User: What surface of this CYTH domain-containing protein from Pseudomonas does the 73-residue minibinder cover?

Target: MSYEYKLVFEEPKTLQNLFDKLLESGACTKRSDYEIHIKDPKFNSIGSYDARLQKCDDTRAWLEILFPTPYLYGLFSTFLSDAKFRCLEDGDEDDEVSLKQAFRVRNIR

Starting binder: MSEVYEELARMYIRLIRLHRQGREAEARQLKREIKRYIRENGLGLEGYREIMRNPDLDSYDKLRPLIERIFRQ

A model of the two together, with the target as the first chain:
């Protein structure tokens, strides 16, 4: 099973900026206006993506992580470094986690 | 407590089936229900996350003892 998080932003521009920066990064494939697939260039996985971002509306998106790699964490942490957002494990309003927890970064304990 | 572990095992089996069928929205809803059930019975969400790390659990006979071991701190 994959790891799934709902990203919730205060402003639509923040989510749009994340999409735009990910598409500019060269690690992403645009599948539609609402979905991008992301592949770690150094992680030789069989599947077509290691993570995907699927826009629900202007302020919410699903982040699905098949393989939480340091490269993927680096992309999201960099592009969201100044953003105000919530990361909800399984979309659960009562289970907000950090981006480090979502990408299984070791020093989050 | 035995009854809680039995219900969790049944819920996880349903979750695995939804996942295999590609029913994403239903699987996400069931994940939230499992976490709610865990909280309502005074258990910790670290146990939930530990079970989710174990991708080859697709039978009640494997899940039930694992759930008991994880939550019987």
């Amino acid at each position: 099973m994959s790891y799934e998080y709902k990203l919730v932003f205060e402003e639509p521009k923040t989510l749009q900026n994340l999409f735009d920066k990910l598409l500019e990064s060269g690690a992403c494939t645009k599948r539609s206006d609402y979905e991008i697939h992301i592949k770690d260039p150094k992680f030789n996985s069989i599947g077509s993506y290691d993570a995907r971002l699927q826009k629900c509306d202007d302020t919410r998106a699903w982040l699905e992580i098949l393989f939480p790699t340091p490269y993927l964490y680096g992309l999201f942490s960099t592009f969201l470094s100044d953003a105000k957002f919530r990361c909800l494990e399984d979309g659960d309003e009562d289970d907000e986690v950090s981006l480090k927890q979502a990408f299984r970064v070791r020093n989050i304990r | 407590m035995s009854e809680v572990y039995e219900e969790l095992a049944r819920m996880y089996i349903r979750l695995i089936r939804l996942h295999r069928q590609g029913r994403e929205a239903e699987a996400r809803q069931l994940k939230r229900e499992i976490k709610r059930y865990i909280r309502e019975n005074g258990l910790g969400l670290e146990g939930y996350r530990e079970i989710m790390r174990n991708p080859d659990l697709d039978s009640y006979d494997k899940l039930r003892p694992l759930i008991e071991r994880i939550f019987r701190q």

Expert: Its three helices cover the target's N-terminus, neighbouring strands bearing Glu4, Arg52, Trp62 and Glu89, and an acidic loop containing Asp90, Asp92 and Asp95. All structures here are modelled, and effects on binding are predicted from those interfaces, not measured. Each mutant is built on and compared with the best design so far, the working design.

User: What does p.Arg49Gln do to the binder?

Expert: Arg49, on helix 3, forms salt bridges with the target's Glu89 and Asp95. The mutant ranks lower. Its placement on the target is uncertain, but neutral glutamine probably cannot replace the charge pairing.

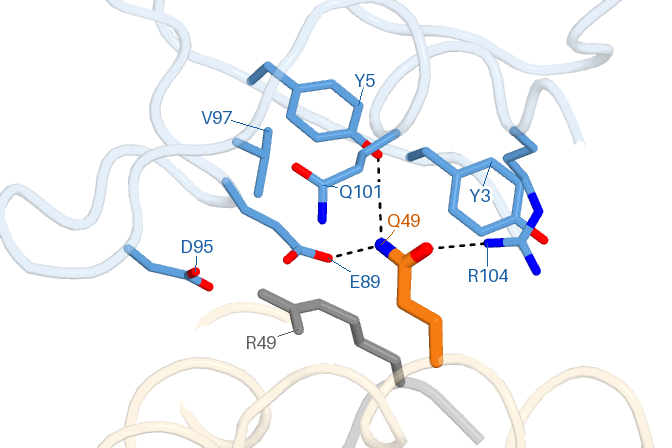
The p.Arg49Gln site near target Glu89 and Asp95, with the old side chain gray, the new one orange and target residues blue. Each close-up shows one of several predicted models, with close polar atoms joined by dashes; the text follows the consensus of the predictions, so the two can differ.

User: What about p.Arg28Lys, p.Lys31Met and p.Arg49Glu together?

Expert: On helix 2, Arg28 and Lys31 both pair with the target's Glu4; Arg28 also lies against Trp62, and Lys31 against Asp90. Arg49 pairs with Glu89 and Asp95. This combination ranks lower, with no dependable binding geometry. Removing one positive charge and reversing another plausibly suits this acidic surface poorly, though the effects cannot be separated.

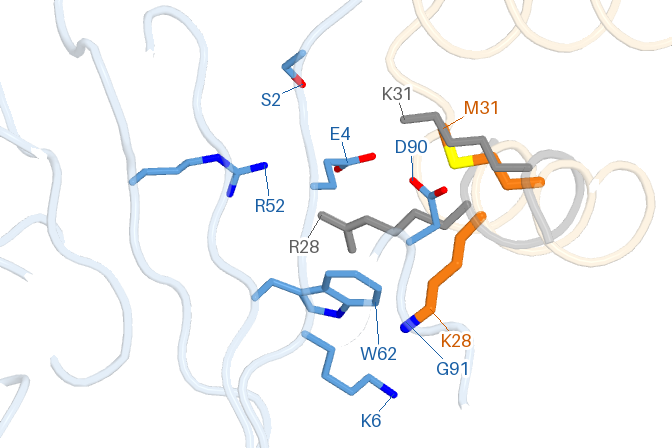
Mutations p.Arg28Lys and p.Lys31Met, overlaid on the earlier pose, near target Glu4, Trp62 and Asp90.

User: And p.Arg39Asp?

Expert: Arg39, on helix 2, makes a salt bridge to the target's Asp92. Aspartate ranks lower here. The models leave its position unsettled, but it would likely repel the loop that arginine attracts.

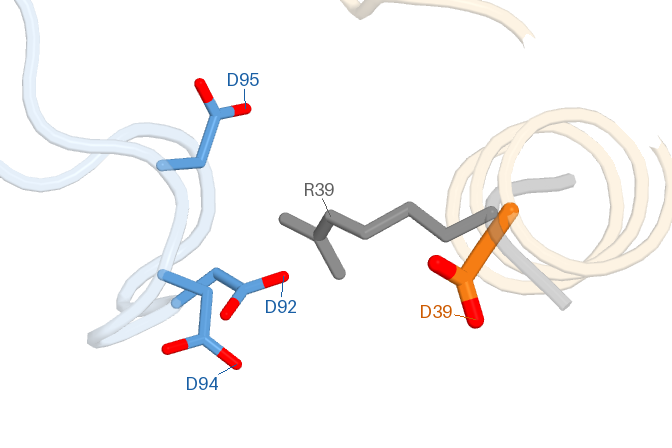
The p.Arg39Asp site beside target Asp92, Asp94 and Asp95.

User: How does p.Lys35Arg fare?

Expert: Lys35, on helix 2, pairs with the target's Asp90, Asp92 and Asp95 and hydrogen-bonds to the backbone of Glu89. The mutant ranks far higher and becomes the working design. Arg35 gives up the backbone bond but keeps those salt bridges, adds one to Glu89, and nestles against Glu89, Asp90 and Asp92. Its broad guanidinium group probably spans clustered carboxylates better than lysine's compact amine. Elsewhere, binder Arg28 gains a hydrogen bond to Gln54, while Arg32 eases away from Asp90.

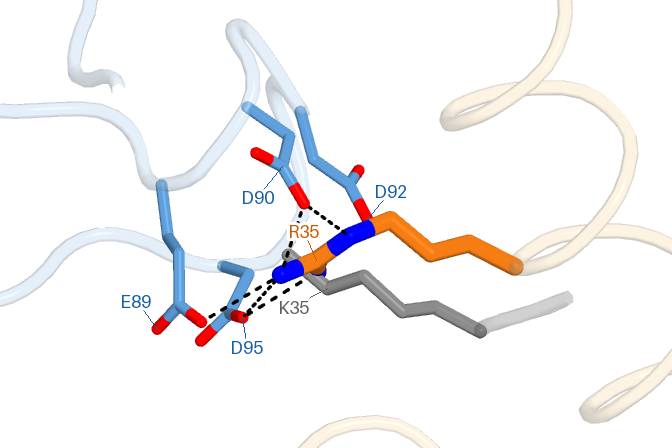
Mutation p.Lys35Arg among target Glu89, Asp90, Asp92 and Asp95.

User: What happens with p.Arg28His?

Expert: Arg28 engages the target's Glu4, Gln54 and Trp62, despite lying near the like-charged Arg52. Histidine ranks far lower. No reliable pose emerges, but a shorter, mostly neutral side chain would presumably struggle to reach those partners.

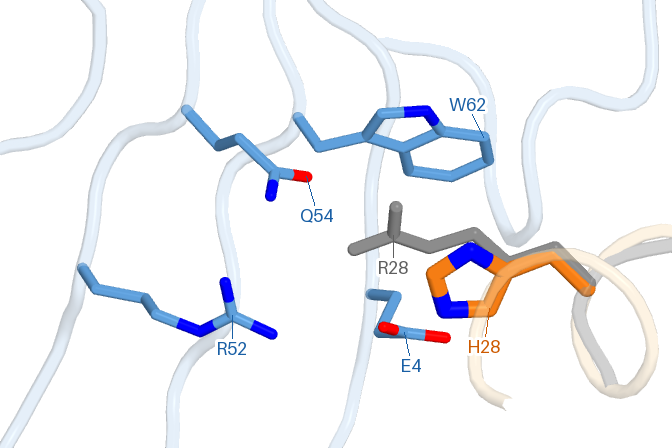
Mutation p.Arg28His, overlaid on the earlier pose, with target Glu4, Arg52, Gln54 and Trp62.

User: Suppose p.His19Val is combined with p.Lys31Arg.

Expert: His19, on helix 1, rests against the target's Met1, and Lys31 now bridges Glu4 and Asp90. The pair ranks far lower, and its docking is uncertain. Valine may fall short of Met1, or arginine may fit poorly despite keeping the charge; either could be responsible.

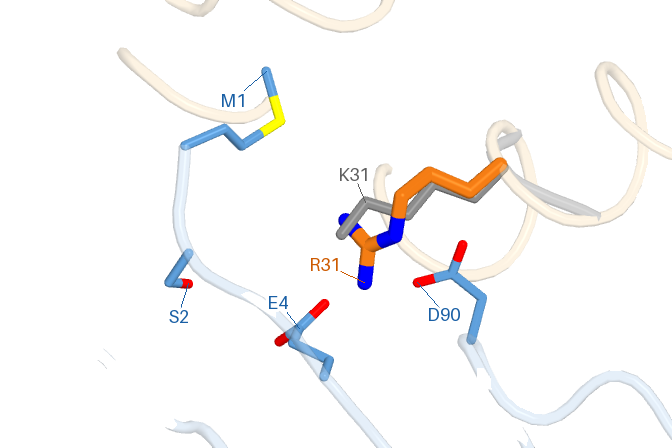
Mutation p.Lys31Arg, overlaid on the earlier pose, near target Glu4 and Asp90.

User: What of p.Glu24Trp, p.Lys31Arg and p.Arg35His?

Expert: Glu24, on helix 2, pairs with the target's Arg52, though it also sits near Glu4 and Glu64. Lys31 links Glu4 and Asp90, and Arg35 holds the acidic cluster. Together the mutations rank far lower, without a trustworthy pose. Losing arginine's charge and reach at 35 is a plausible cause, but the other changes may contribute.

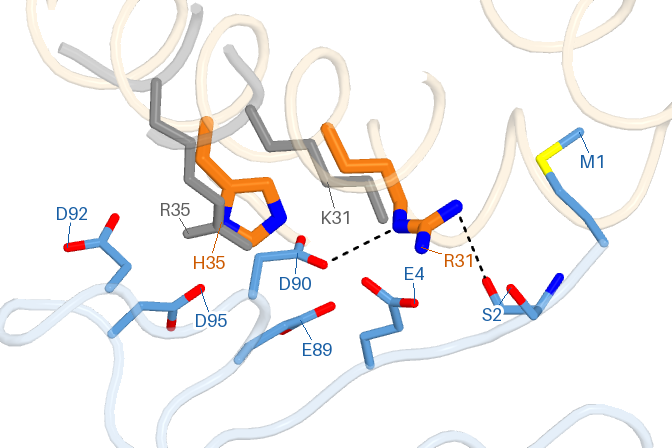
Mutations p.Arg35His and p.Lys31Arg near target Glu4, Glu89, Asp90, Asp92 and Asp95.

User: What does p.Met52Ala change?

Expert: The binder's Met52, on helix 3, lies against the target's Met1. With alanine, the design ranks far lower. Ala52 only grazes Met1, and binder Arg35 loses its close fit against Asp92. Bulk here apparently helps seat the binder on the target's N-terminus.

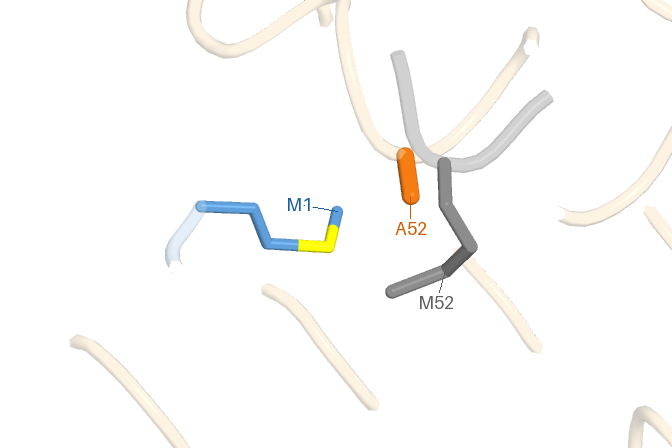
The p.Met52Ala site beside target Met1.

User: How about p.His19Lys, p.Arg39Tyr and p.Arg49Leu?

Expert: His19 touches the target's Met1, Arg39 pairs with Asp92, and Arg49 with Glu89 and Asp95. This mutant ranks far lower. Its contacts cannot be read reliably, but neither tyrosine nor leucine can form a salt bridge, which may weaken the predicted hold on the acidic loop.

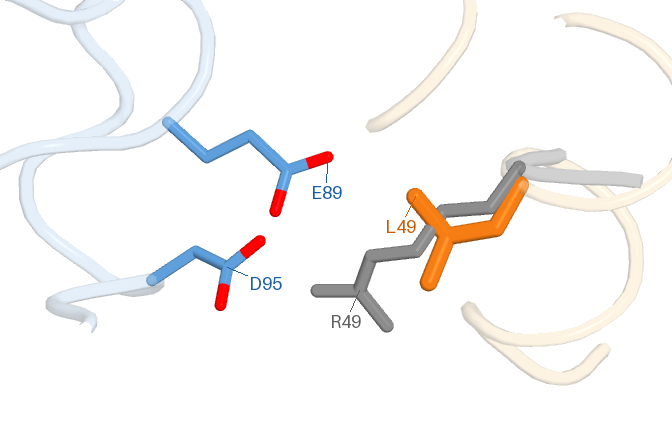
Mutation p.Arg49Leu, overlaid on the earlier pose, with target Glu89 and Asp95.

User: And p.Arg32Leu with p.Pro55Glu?

Expert: Arg32, on helix 2, now only brushes the target's Trp62, Asp90 and Gly91, while Pro55, in a binder loop, skims Met1. The result ranks higher, so both mutations enter the working design. Leu32 settles against Asp92, and Glu55 hydrogen-bonds to the backbone of Met1. Firmer contacts replacing marginal ones may explain the gain, though neither mutation is tested alone.

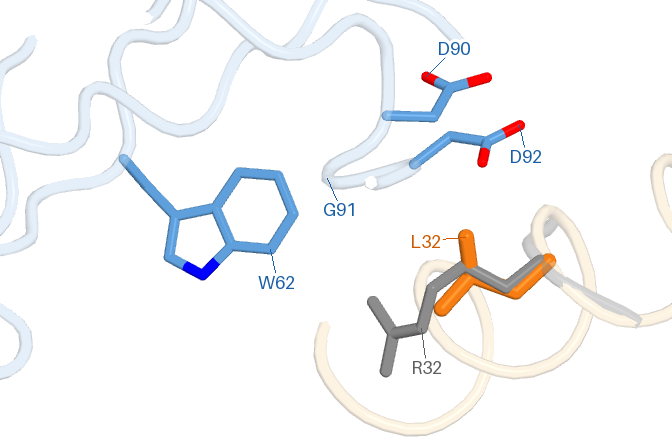
Mutation p.Arg32Leu near target Trp62, Asp90, Gly91 and Asp92.

User: What does p.Arg35Lys do in this setting?

Expert: Arg35 pairs with the target's Glu89, Asp90, Asp92 and Asp95. Returning to lysine ranks far lower. Lys35 recovers the backbone hydrogen bond to Glu89 but loses the salt bridge to it, and binder Arg28 loses its bond to Gln54. This mirrors the earlier swap, suggesting that arginine's shape matters as well as its charge.

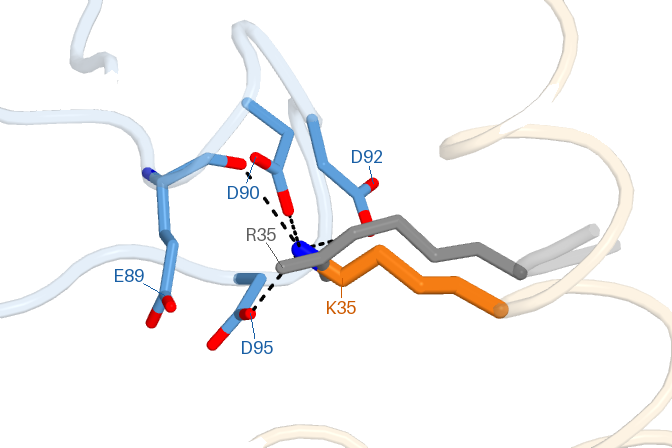
Mutation p.Arg35Lys among target Glu89, Asp90, Asp92 and Asp95.

User: What about p.Tyr48Phe plus p.Arg49Asp?

Expert: Tyr48, on helix 3, hydrogen-bonds to the target's Asp90, and Arg49 pairs with Glu89 and Asp95. The double mutant ranks far lower and has no well-defined placement. Phenylalanine lacks the bonding hydroxyl, and aspartate would put acid against acid, so both could hurt.

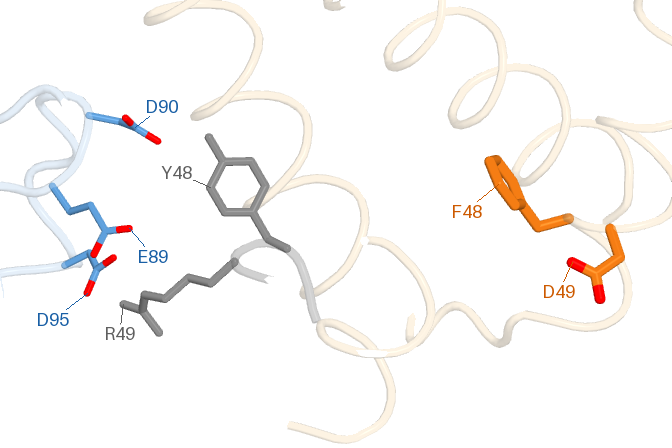
Mutations p.Arg49Asp and p.Tyr48Phe, overlaid on the earlier pose, with target Glu89, Asp90 and Asp95.

User: How do p.Tyr12Phe, p.Leu30Ala and p.Met52Tyr fare?

Expert: Tyr12 on helix 1 and Leu30 on helix 2 have no lasting contact with the target; Met52 touches its Met1. This set ranks higher and is carried into the working design. Phe12 and Ala30 stay off the interface, while Tyr52 lies against Met1 and Tyr3 and hydrogen-bonds to the backbone of Ser2. Binder Arg53 also comes to rest on Tyr3. A large ring with a hydroxyl plausibly suits this N-terminal stretch, although the other mutations could help indirectly.

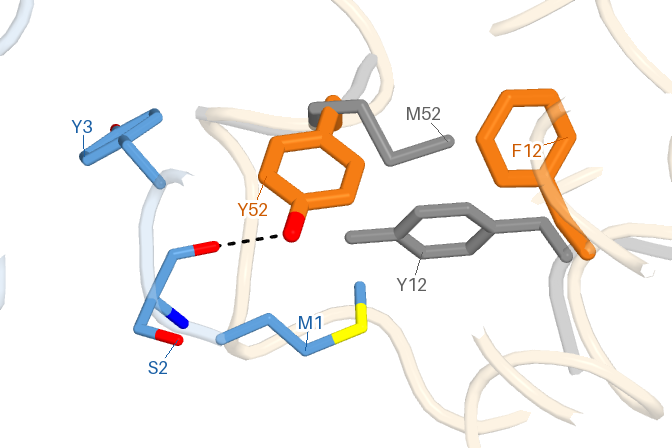
Mutations p.Met52Tyr and p.Tyr12Phe, shown with target Met1, Ser2 and Tyr3.

User: What follows from p.Arg28Gly and p.Arg53Glu?

Expert: Arg28 contacts the target's Glu4, Gln54 and Trp62, and Arg53, on helix 3, leans on Tyr3. The mutant ranks far lower. Gly28 makes no persistent contact, binder Leu15 leaves Met1, and Glu24 loses its salt bridge to target Arg52. Glu53 keeps Tyr3 and gains a salt bridge to Arg104, so the likelier cause is glycine, which removes the side chain and can loosen a helix.

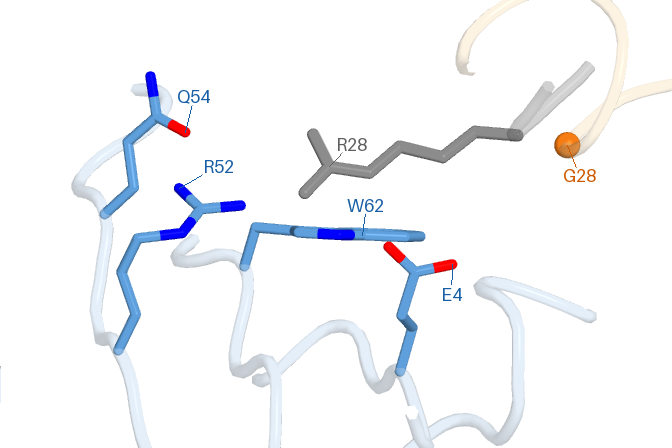
The p.Arg28Gly site with target Glu4, Arg52, Gln54 and Trp62.

User: And p.Ala27Met, p.Glu50Ala and p.Asp56Glu?

Expert: Ala27 on helix 2, Glu50 on helix 3 and Asp56 in a loop all lack steady target contacts. The ranking is about the same, and the working design stays as it is. Met27 reaches the target's Met1, while Ala50 and Glu56 remain unengaged. The contacts do not explain why that addition brings no gain.

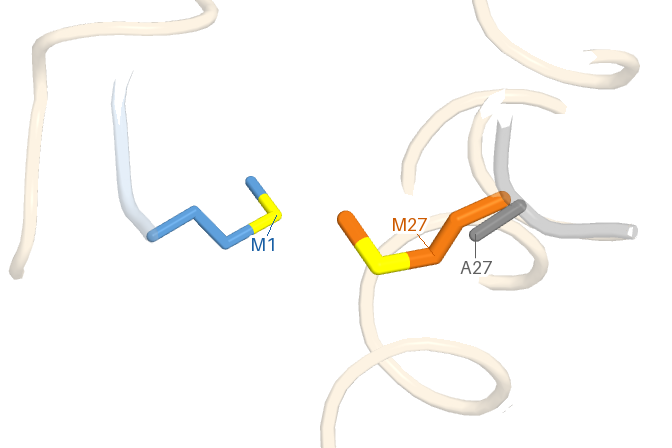
Mutation p.Ala27Met beside target Met1.

User: What about p.Lys31Phe, p.Arg53Lys and p.Glu55Asp?

Expert: Lys31 bridges the target's Glu4 and Asp90, Arg53 rests on Tyr3, and Glu55 by now only grazes Met1. These mutations rank far lower, leaving the pose in doubt. An uncharged ring between acidic residues is the most obvious mismatch, but it is not isolated from the milder substitutions.

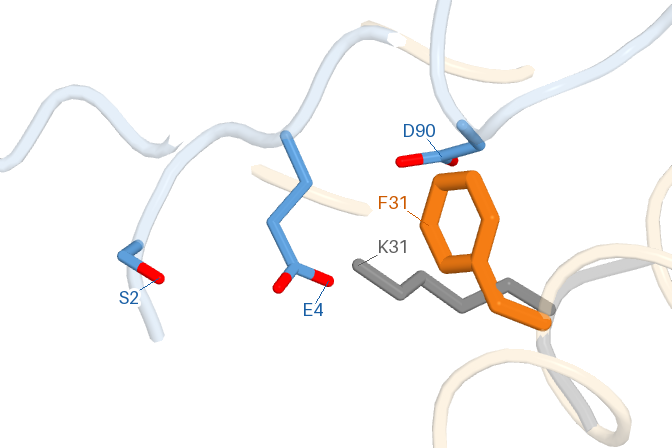
Mutation p.Lys31Phe, overlaid on the earlier pose, with target Ser2, Glu4 and Asp90.

User: Which design comes out best overall?

Expert: The one carrying p.Tyr12Phe, p.Leu30Ala, p.Arg32Leu, p.Lys35Arg, p.Met52Tyr and p.Pro55Glu. It ranks far higher than the start, and its interface is predicted with confidence.

Final binder: MSEVYEELARMFIRLIRLHRQGREAEARQAKLEIRRYIRENGLGLEGYREIYRNEDLDSYDKLRPLIERIFRQ

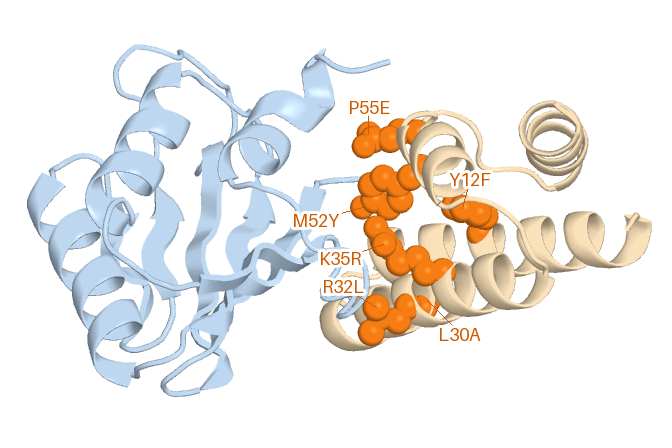
The whole final complex, with the target pale blue, the binder pale orange and side chains that differ from the start as orange spheres.

User: So what does this target want from a binder?

Expert: The predictions favor long, positive side chains facing its acids. Binder position 35 is the clearest case, with arginine preferred over lysine for spanning Glu89, Asp90, Asp92 and Asp95. Arg39 and Arg49 reinforce that patch, and Arg28 joins Glu4, Gln54 and Trp62. Lys31 links Glu4 to Asp90, and Tyr48 offers Asp90 a hydroxyl, though both are only changed alongside other residues.

At the target's N-terminus, the models favor bulk at binder position 52, with tyrosine in the best design, while Leu15 and His19 flank Met1 and Arg53 covers Tyr3. Around the edges, Leu32 and Leu45 lie against the acidic loop, and Glu24 pairs with target Arg52.

The predictions argue against acidic or neutral replacements at 39 and 49, short side chains at 28 and 52, and assuming that lysine and arginine are interchangeable.